Interviewer: The target is Immunity protein 50 of a polymorphic toxin system, from an unclassified Olleya.

Target sequence: MENASNIKIELLIRKDDTTTKQFELTQCDYNFSTNYYQEEDSRSVEVNLSAGIKNGLDPLFIAWITNQPGTWSGCITIFIDDSNQPAVSLKFDKATATGCSQSFSEYNTSINETYFNAHLKGVVFNDLALN

Starting binder: SPRYEFSEEELRLIRRAAEMAGYSEEEAREIIELFRRLPEAAETLVLFVRELFGTPAEGSVRMVFNLYDRGGGFLRRVIFPVRKEAQ

In silico complex, binder last:
């Protein structure tokens, strides 16, 4: 992406009461899809995340991708232009990985590119509960 | 160039994952040889298969490895789905 803005994207993910880790995301695309159920006069919001992540070799990240037991709650926080106030706060009660892609070059490369997709439940977006 | 050396236990897990993914024995052999050329990918694969088979898990998780040669040419895409208990 040719985005020159000063954007820092942090992912905090909690497996359980003793295991929490912060990751840096290289990009973050989220979407909210609204479904209306006419018969029940109700709606639901699906929240999907597509993101790139630094340090995709981390054992906690791999444990999450492989669906190990855990709460898998957390928060994505986006900071713009070195502000200490978040421009976006996306809190969630449960993140479920739906896919992961990693790229590797033979010999002489130390930087992996890792991307993942996830479905988020119990989302609060800048103090607005979505699902 | 350095090559990654898998233990016998690691090879067993990788072959099991490859079988679950639908690769033939010949394909699994080719995939393993390819990963030996890319030690960082091999290390990730080992971590992945150990986590995959270390604790029972439900559902399907798709793990994709995109492998490139030293000049950036595409070598292979290897896909591992999450196993099901009945398999």
């Amino acid at each position: 992406m040719e985005n020159a803005s000063n954007i820092k994207i942090e992912l905090l993910i909690r497996k359980d009461d003793t295991t929490t880790k912060q990751f840096e995301l290289t990009q973050c695309d989220y979407n909210f899809s609204t479904n209306y159920y006419q018969e029940e006069d109700s709606r639901s919001v699906e929240v999907n995340l597509s993101a790139g992540i630094k340090n995709g070799l981390d054992p906690l990240f791999i444990a999450w991708i492989t669906n190990q037991p855990g709460t898998w709650s957390g928060c994505i926080t986006i900071f713009i232009d070195d502000s200490n106030q978040p421009a976006v706060s996306l809190k969630f009660d449960k993140a479920t990985a739906t896919g992961c892609s990693q790229s590797f070059s033979e010999y002489n490369t130390s930087i992996n590119e890792t991307y993942f997709n996830a479905h988020l439940k119990g989302v609060v977006f800048n103090d607005l509960a979505l699902n | 160039s350095p090559r990654y050396e898998f233990s016998e236990e690691e090879l067993r897990l990788i072959r099991r994952a490859a079988e679950m993914a639908g690769y033939s024995e010949e394909e699994a052999r080719e995939i393993i040889e390819l990963f030996r050329r890319l030690p960082e990918a091999a290390e990730t694969l080992v971590l992945f298969v150990r986590e995959l088979f270390g604790t029972p898990a439900e559902g399907s998780v798709r793990m994709v490895f995109n492998l490139y040669d030293r000049g950036g040419g595409f070598l292979r895409r290897v896909i591992f789905p999450v196993r099901k208990e009945a398999q």

Designer: Every structure and binding effect here is computed, not measured.

Interviewer: Is S60I+R62V expected to increase the binder's affinity for the target?

Designer: No, a decrease is expected, so the starting binder remains the current lead. Both positions lie in its first strand. V62 keeps the backbone pairing with target C100, while I60 grazes target A97 instead of N67. Binder A57 also loses its contact with N67, which may contribute.

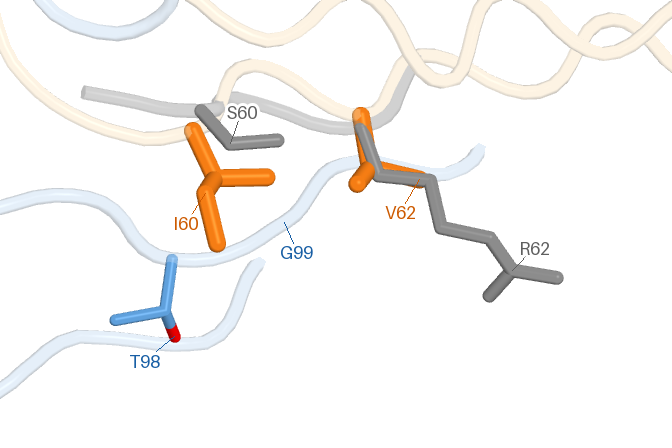
S60I+R62V near target T98 and G99, with old side chains gray, new ones orange and target residues blue. The close-ups each come from a single predicted structure, whose polar contacts are dashed; some don't hold up in repeat predictions, and the text doesn't count them.

Interviewer: Does the R37I+L38F variant hold on to the target more tightly?

Designer: Seemingly not; its predicted grip loosens. In the loop, F38 covers target F104, S105 and E106, as leucine does. But R37, in the second helix, forms a salt bridge with target E106, which uncharged isoleucine cannot do. That loss is the likeliest cost.

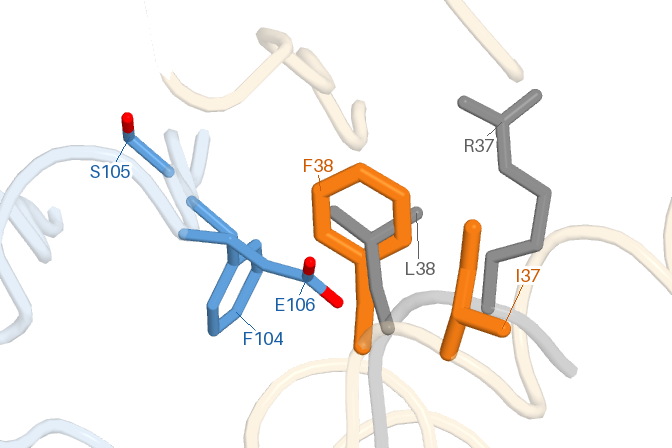
R37I+L38F beside target F104, S105 and E106.

Interviewer: What is the impact of A57K+Y68F on binding strength?

Designer: Predicted binding strength decreases. The longer K57 extends its loop contact from target N67 to T66 and Q68. In the strand, F68 keeps its backbone bonds to target F104 and E106 and adds contact with S105. Binder E51 gains a hydrogen bond to target Q68 but leaves I62. These mostly added contacts don't explain the decline.

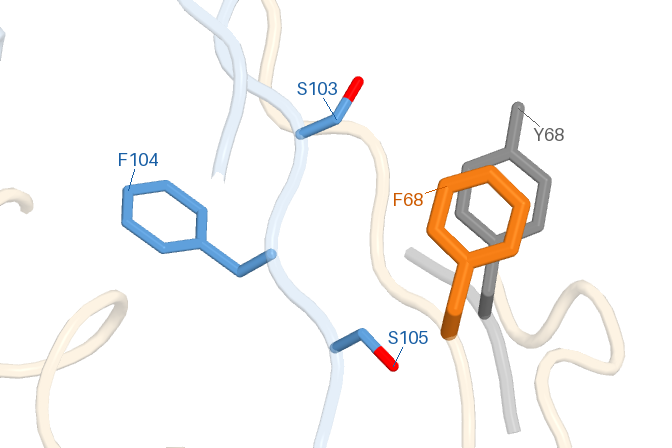
Y68F with target S103, F104 and S105.

Interviewer: Does F48R+N66L reduce binding?

Designer: Yes, sharply in the prediction, which finds no reliable bound arrangement. In the current lead, F48 in the third helix rests against target T66, and the strand's N66 hydrogen-bonds to target S101. Arginine puts charge at a packing site and leucine removes a polar partner; either could be responsible.

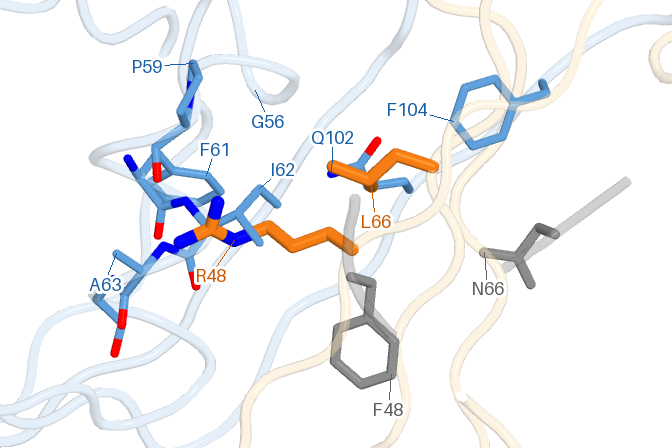
F48R+N66L laid onto the earlier design's pose, near target I62, Q102 and F104.

Interviewer: How does L38F+R62Y affect affinity?

Designer: Predicted affinity increases, and this becomes the current lead. F38 meets the same target residues, F104 through E106, perhaps covering them better with its ring, this time with R37 retained. Y62 preserves the backbone pairing with target C100, and aromatic residues generally suit strands. Binder T44 loses contact with target F104. Neither replacement can take sole credit.

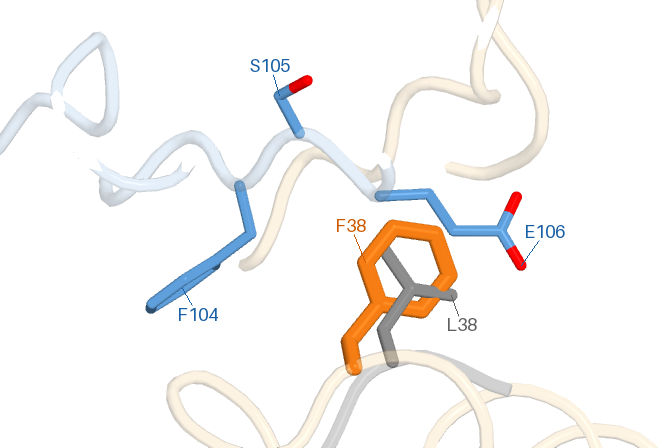
L38F against target F104, S105 and E106.

Interviewer: In what direction, if any, would F38H+T44Q move binding?

Designer: Downward, by the prediction. H38 keeps the same neighbors with a smaller, more polar ring. In the third helix, Q44 reaches beyond target L57 to I62, F104 and Q102, hydrogen-bonding to the last. However, binder N66 loses a bond to that residue's backbone. Added polarity may suit this largely hydrophobic patch poorly.

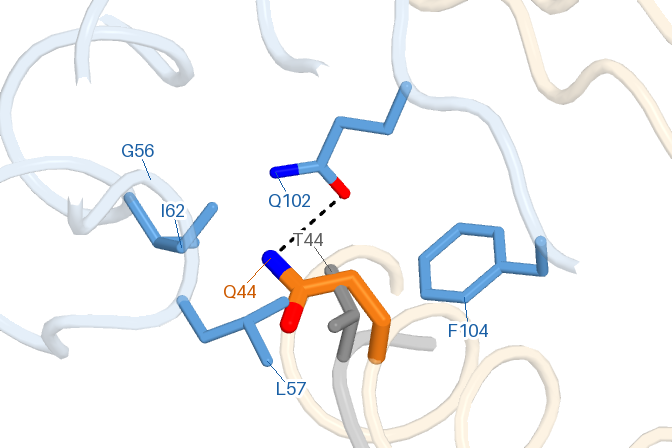
T44Q among target L57, I62, Q102 and F104.

Interviewer: Is F38R+Y68S expected to increase affinity?

Designer: No, a large decrease is expected. R38 gains a salt bridge to target E106 but gives up contact with F104. S68 retains the strand's backbone bonds and touches target S105. The new charge pair apparently cannot compensate for removing two aromatic side chains.

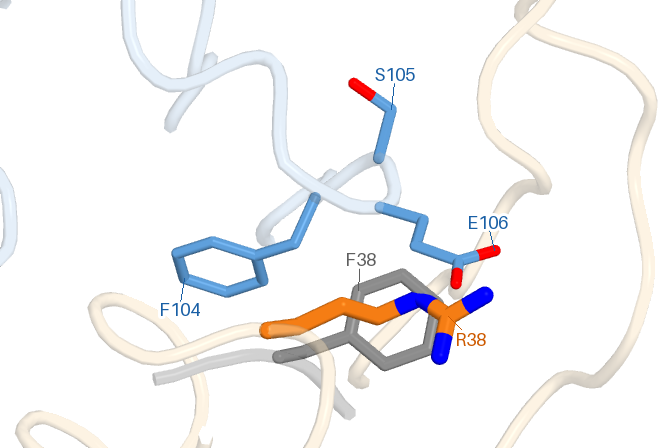
F38R beside target F104, S105 and E106.

Interviewer: Does V61E+V64L hold on more tightly?

Designer: Seemingly not; its predicted grip loosens greatly, with no dependable placement on the target. In the current lead's strand, V61 skims target I65 and N67, while V64 pairs with C100 and Q102 and lies against S101. Valine favors strand geometry, so losing two, and adding charge near target I65, may undermine the pairing.

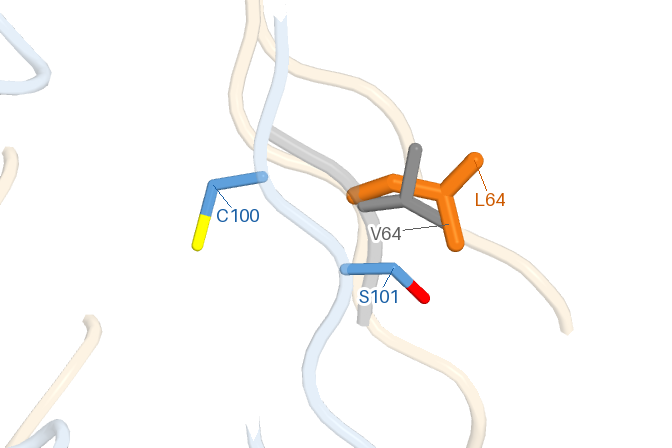
V64L with target C100 and S101.

Interviewer: What does V64R+Y68E do to binding strength?

Designer: Modelled binding strength falls steeply. Both strand positions keep their backbone bonds, and R64 still touches target S101. Binder R70 loses its contact with target Y107, which seems too little to explain the drop. Long, charged side chains may support this strand less well than valine and tyrosine.

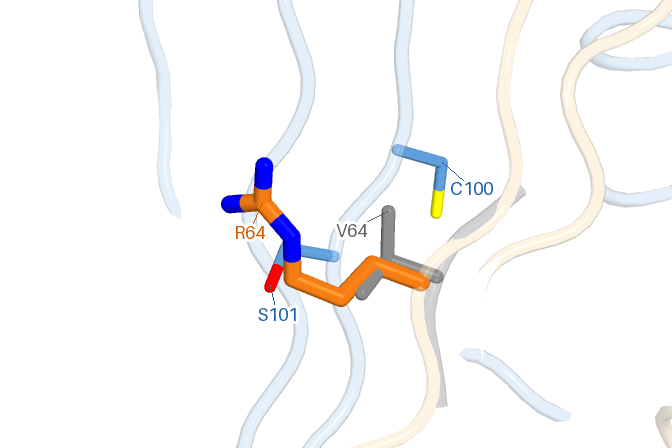
V64R with target C100 and S101.

Interviewer: Does T55L+F65W reduce binding?

Designer: Yes, a reduction is predicted. The loop residue T55 hydrogen-bonds to target Q68 and nestles against Q68 and P69; leucine has no hydroxyl and makes no lasting contact. In the strand, W65 meets target F104 as phenylalanine does. The lost loop anchor is a plausible cause, though tryptophan's bulk may also matter.

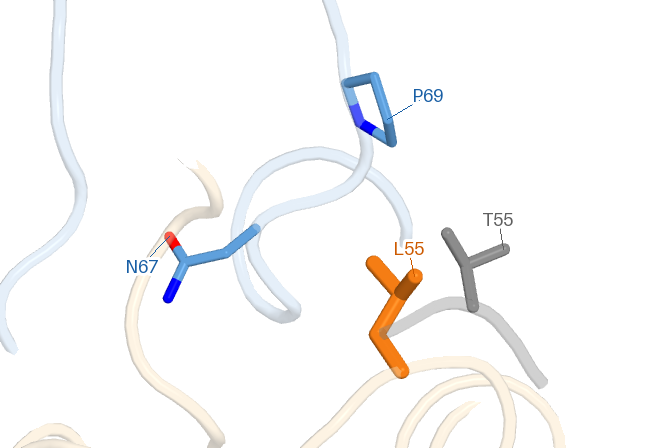
T55L near target N67 and P69, with the old binder laid onto the new pose.

Interviewer: What is the effect of E40N+V64H on affinity?

Designer: Computed affinity decreases. In the third helix, N40 still touches target F104 and T109, but trades a hydrogen bond to N112 for one to the T109 backbone. H64 reproduces valine's contacts. The contacts give no clear cause, although every design replacing V64 so far is predicted to bind more weakly.

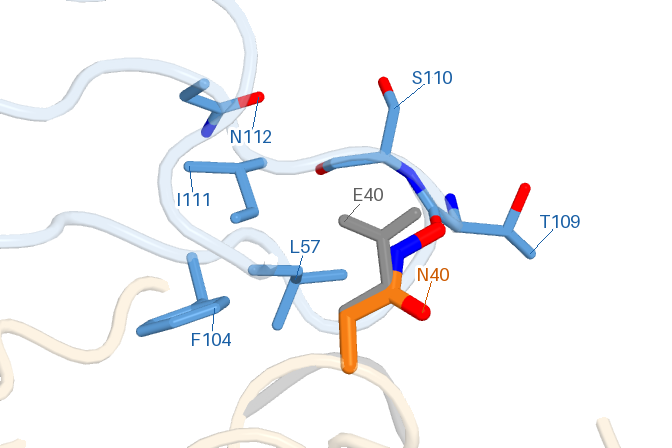
E40N near target F104, T109 and N112.

Interviewer: Which way, if any, would S1D+F48P move binding?

Designer: Far downward in the prediction, and no trustworthy complex emerges. Binder S1 sits at the chain's tip without a stable target contact, so suspicion falls on position 48. Proline removes the ring that lies against target T66 and, lacking a backbone NH, probably disrupts the third helix.

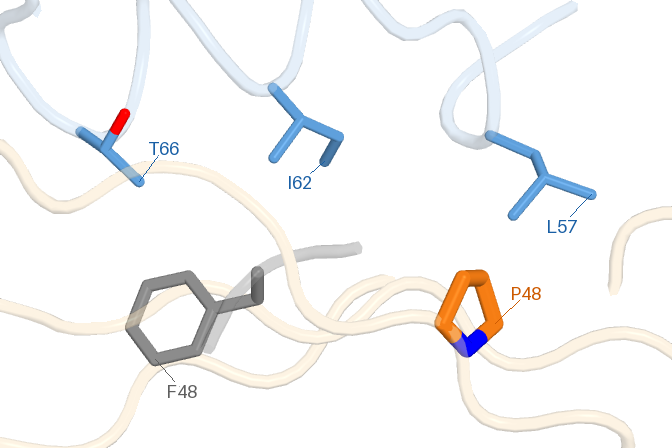
F48P laid onto the earlier design's pose, near target L57, I62 and T66.

Interviewer: Is F38W+A57L expected to increase affinity?

Designer: No, a decrease is expected. W38 keeps phenylalanine's contacts and adds a hydrogen bond to the target F104 backbone. L57 settles against target N67, which alanine only brushes. Binder R37 stops packing against target E106. The larger side chains may fit awkwardly, but the contacts leave the cause open.

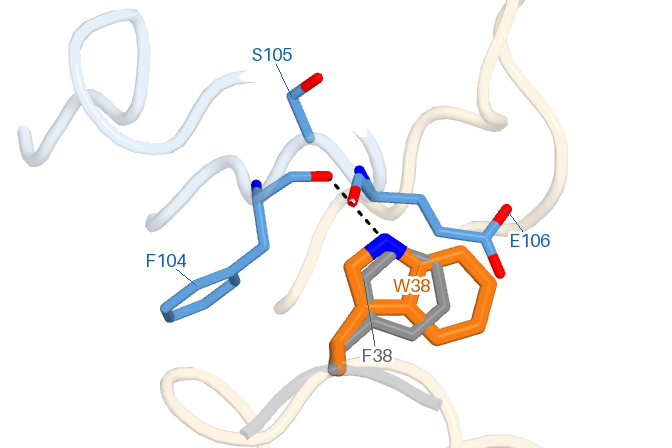
F38W against target F104, S105 and E106.

Interviewer: Does F38G+F65L hold on more tightly?

Designer: Seemingly not; the predicted grip is much looser, and the binder's position becomes uncertain. In the current lead, both phenylalanines contact target F104, one from the loop and one from the strand. Removing one side chain and shrinking the other probably dismantles the aromatic cluster around it.

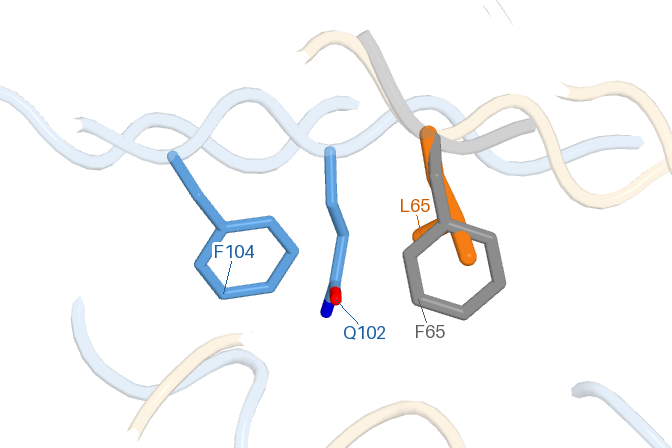
F65L near target Q102 and F104.

Interviewer: How does L47R+E51Q change binding strength?

Designer: Predicted binding strength decreases. Both sit in the third helix. R47 still meets target P59 and I62, bringing charge to a nonpolar surface that likely prefers leucine. Q51 gains a hydrogen bond to target T66 and packs against Q68, but loses its backbone bond to Q68 and its contacts with I62 and A63. Either replacement could contribute.

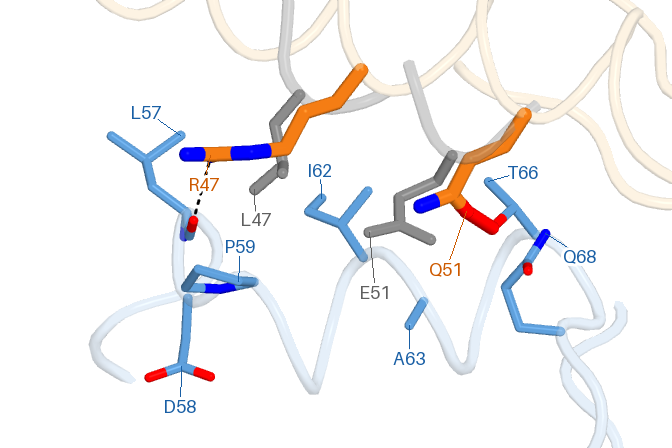
L47R+E51Q near target P59, I62, T66 and Q68.

Interviewer: Does A41W+E43M reduce binding?

Designer: Yes, a large reduction is predicted. Within the third helix, W41 touches target F104 as alanine does, but binder F38 loses both F104 and S105. That suggests tryptophan crowds out a useful neighbor. M43 merely gives up a glancing contact with target L57.

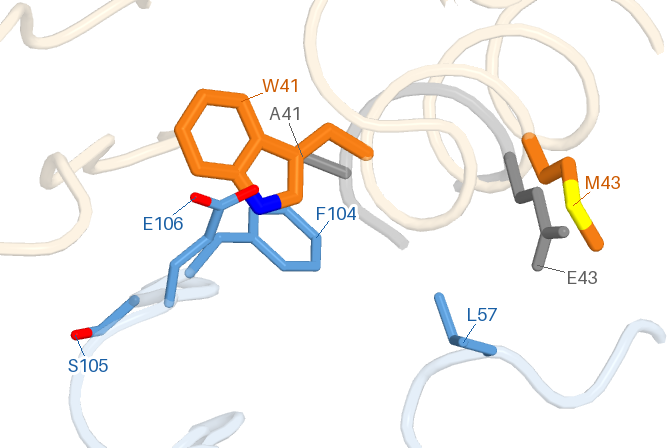
A41W+E43M near target L57, F104, S105 and E106.

Interviewer: What effect does E51N+F74L have on affinity?

Designer: Predicted affinity increases, making this the current lead. Like Q51, N51 hydrogen-bonds to target T66 and leaves I62 and A63, but it keeps the backbone bond to Q68. A short, neutral amide may suit this polar edge. Loop position 74 makes no persistent target contact with either residue, though an indirect contribution remains possible.

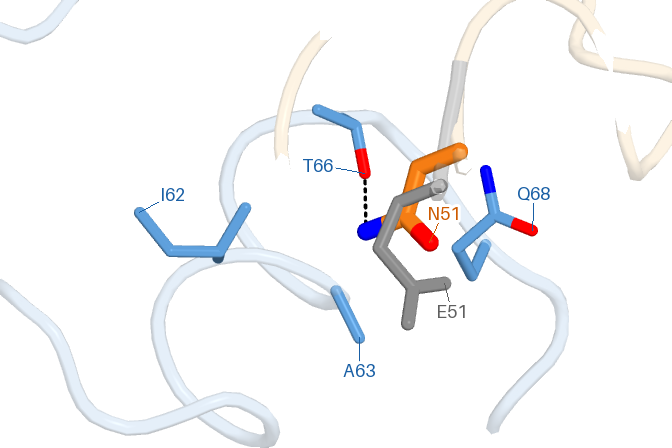
E51N with target I62, A63, T66 and Q68.

Interviewer: In what direction, if any, would E40R+Y68F move binding?

Designer: It is predicted to stay about where it is, so the current lead stands. R40 keeps target L57 and F104, adds T109, and bonds to the T109 backbone instead of N112. F68 preserves tyrosine's contacts, suggesting the hydroxyl is dispensable. Elsewhere, binder N51 loses its bond to target T66 while M63 gains contact with I65, so small effects may cancel.

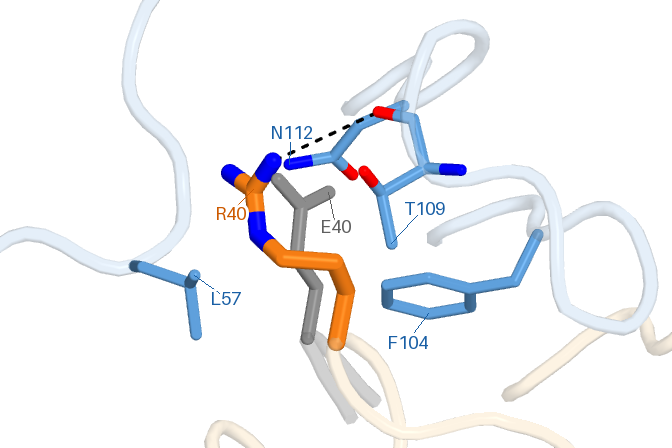
E40R near target L57, F104, T109 and N112.

Interviewer: Is A18L+E58D expected to increase affinity?

Designer: Yes, an increase is expected, and both are carried forward. Position 18, in the first helix, has no regular target contact before or after. The shorter D58 loses a faint loop contact with target N67, and binder N51 loses its bond to T66. The interface doesn't explain the gain; better internal packing or loop geometry is only a guess.

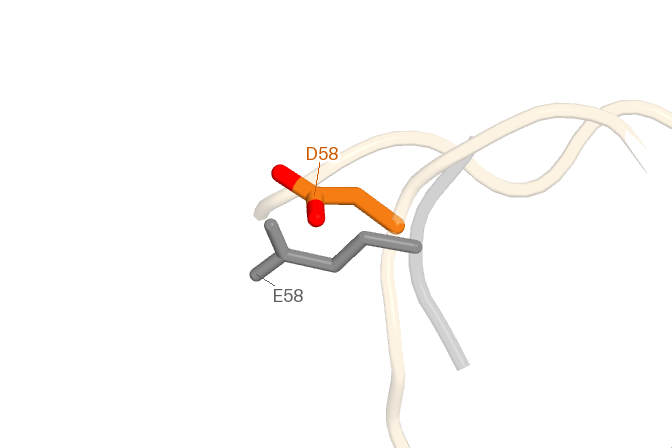
E58D, with no target residue close enough to be drawn.

Interviewer: Which design is best overall?

Designer: That one, carrying A18L+L38F+E51N+E58D+R62Y+F74L. It has a confidently modelled interface and is predicted to bind far better than the starting binder.

Final sequence: SPRYEFSEEELRLIRRALEMAGYSEEEAREIIELFRRFPEAAETLVLFVRNLFGTPADGSVYMVFNLYDRGGGLLRRVIFPVRKEAQ

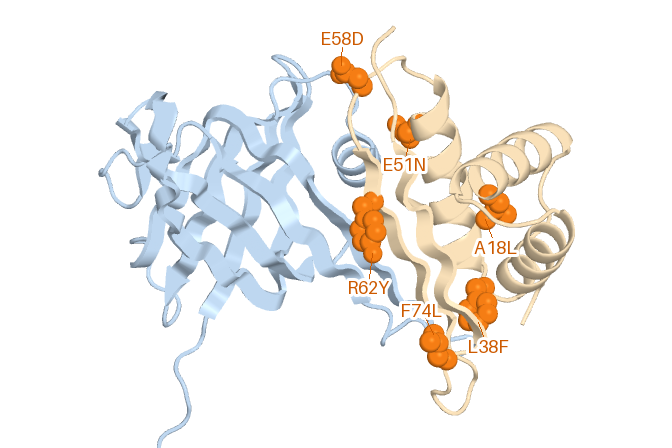
The whole final complex, target pale blue and binder pale orange, with side chains that differ from the start as orange spheres.

Interviewer: What does this target want from a binder?

Designer: The predictions favor a strand whose positions 62, 64, 66 and 68 pair with the target backbone from C100 to E106, with valine at 64, asparagine at 66 for target S101 and S103, and aromatics at 62 and 68. They favor enclosing target F104 with binder F38, F65, L67 and a small A41, while R37 supplies a salt bridge to target E106.

Along the target's helix, they favor binder T44, L47 and F48 for packing, with polar N51 and T55 engaging target Q68. Binder position 40 appears to tolerate either charge.

They disfavor charge at binder 47, 48, 64 or 68, proline in the third helix, bulk at 41, and losing the rings around target F104. Because the replacements come in pairs, these individual preferences are inferences, and extra contacts alone do not reliably improve predicted binding.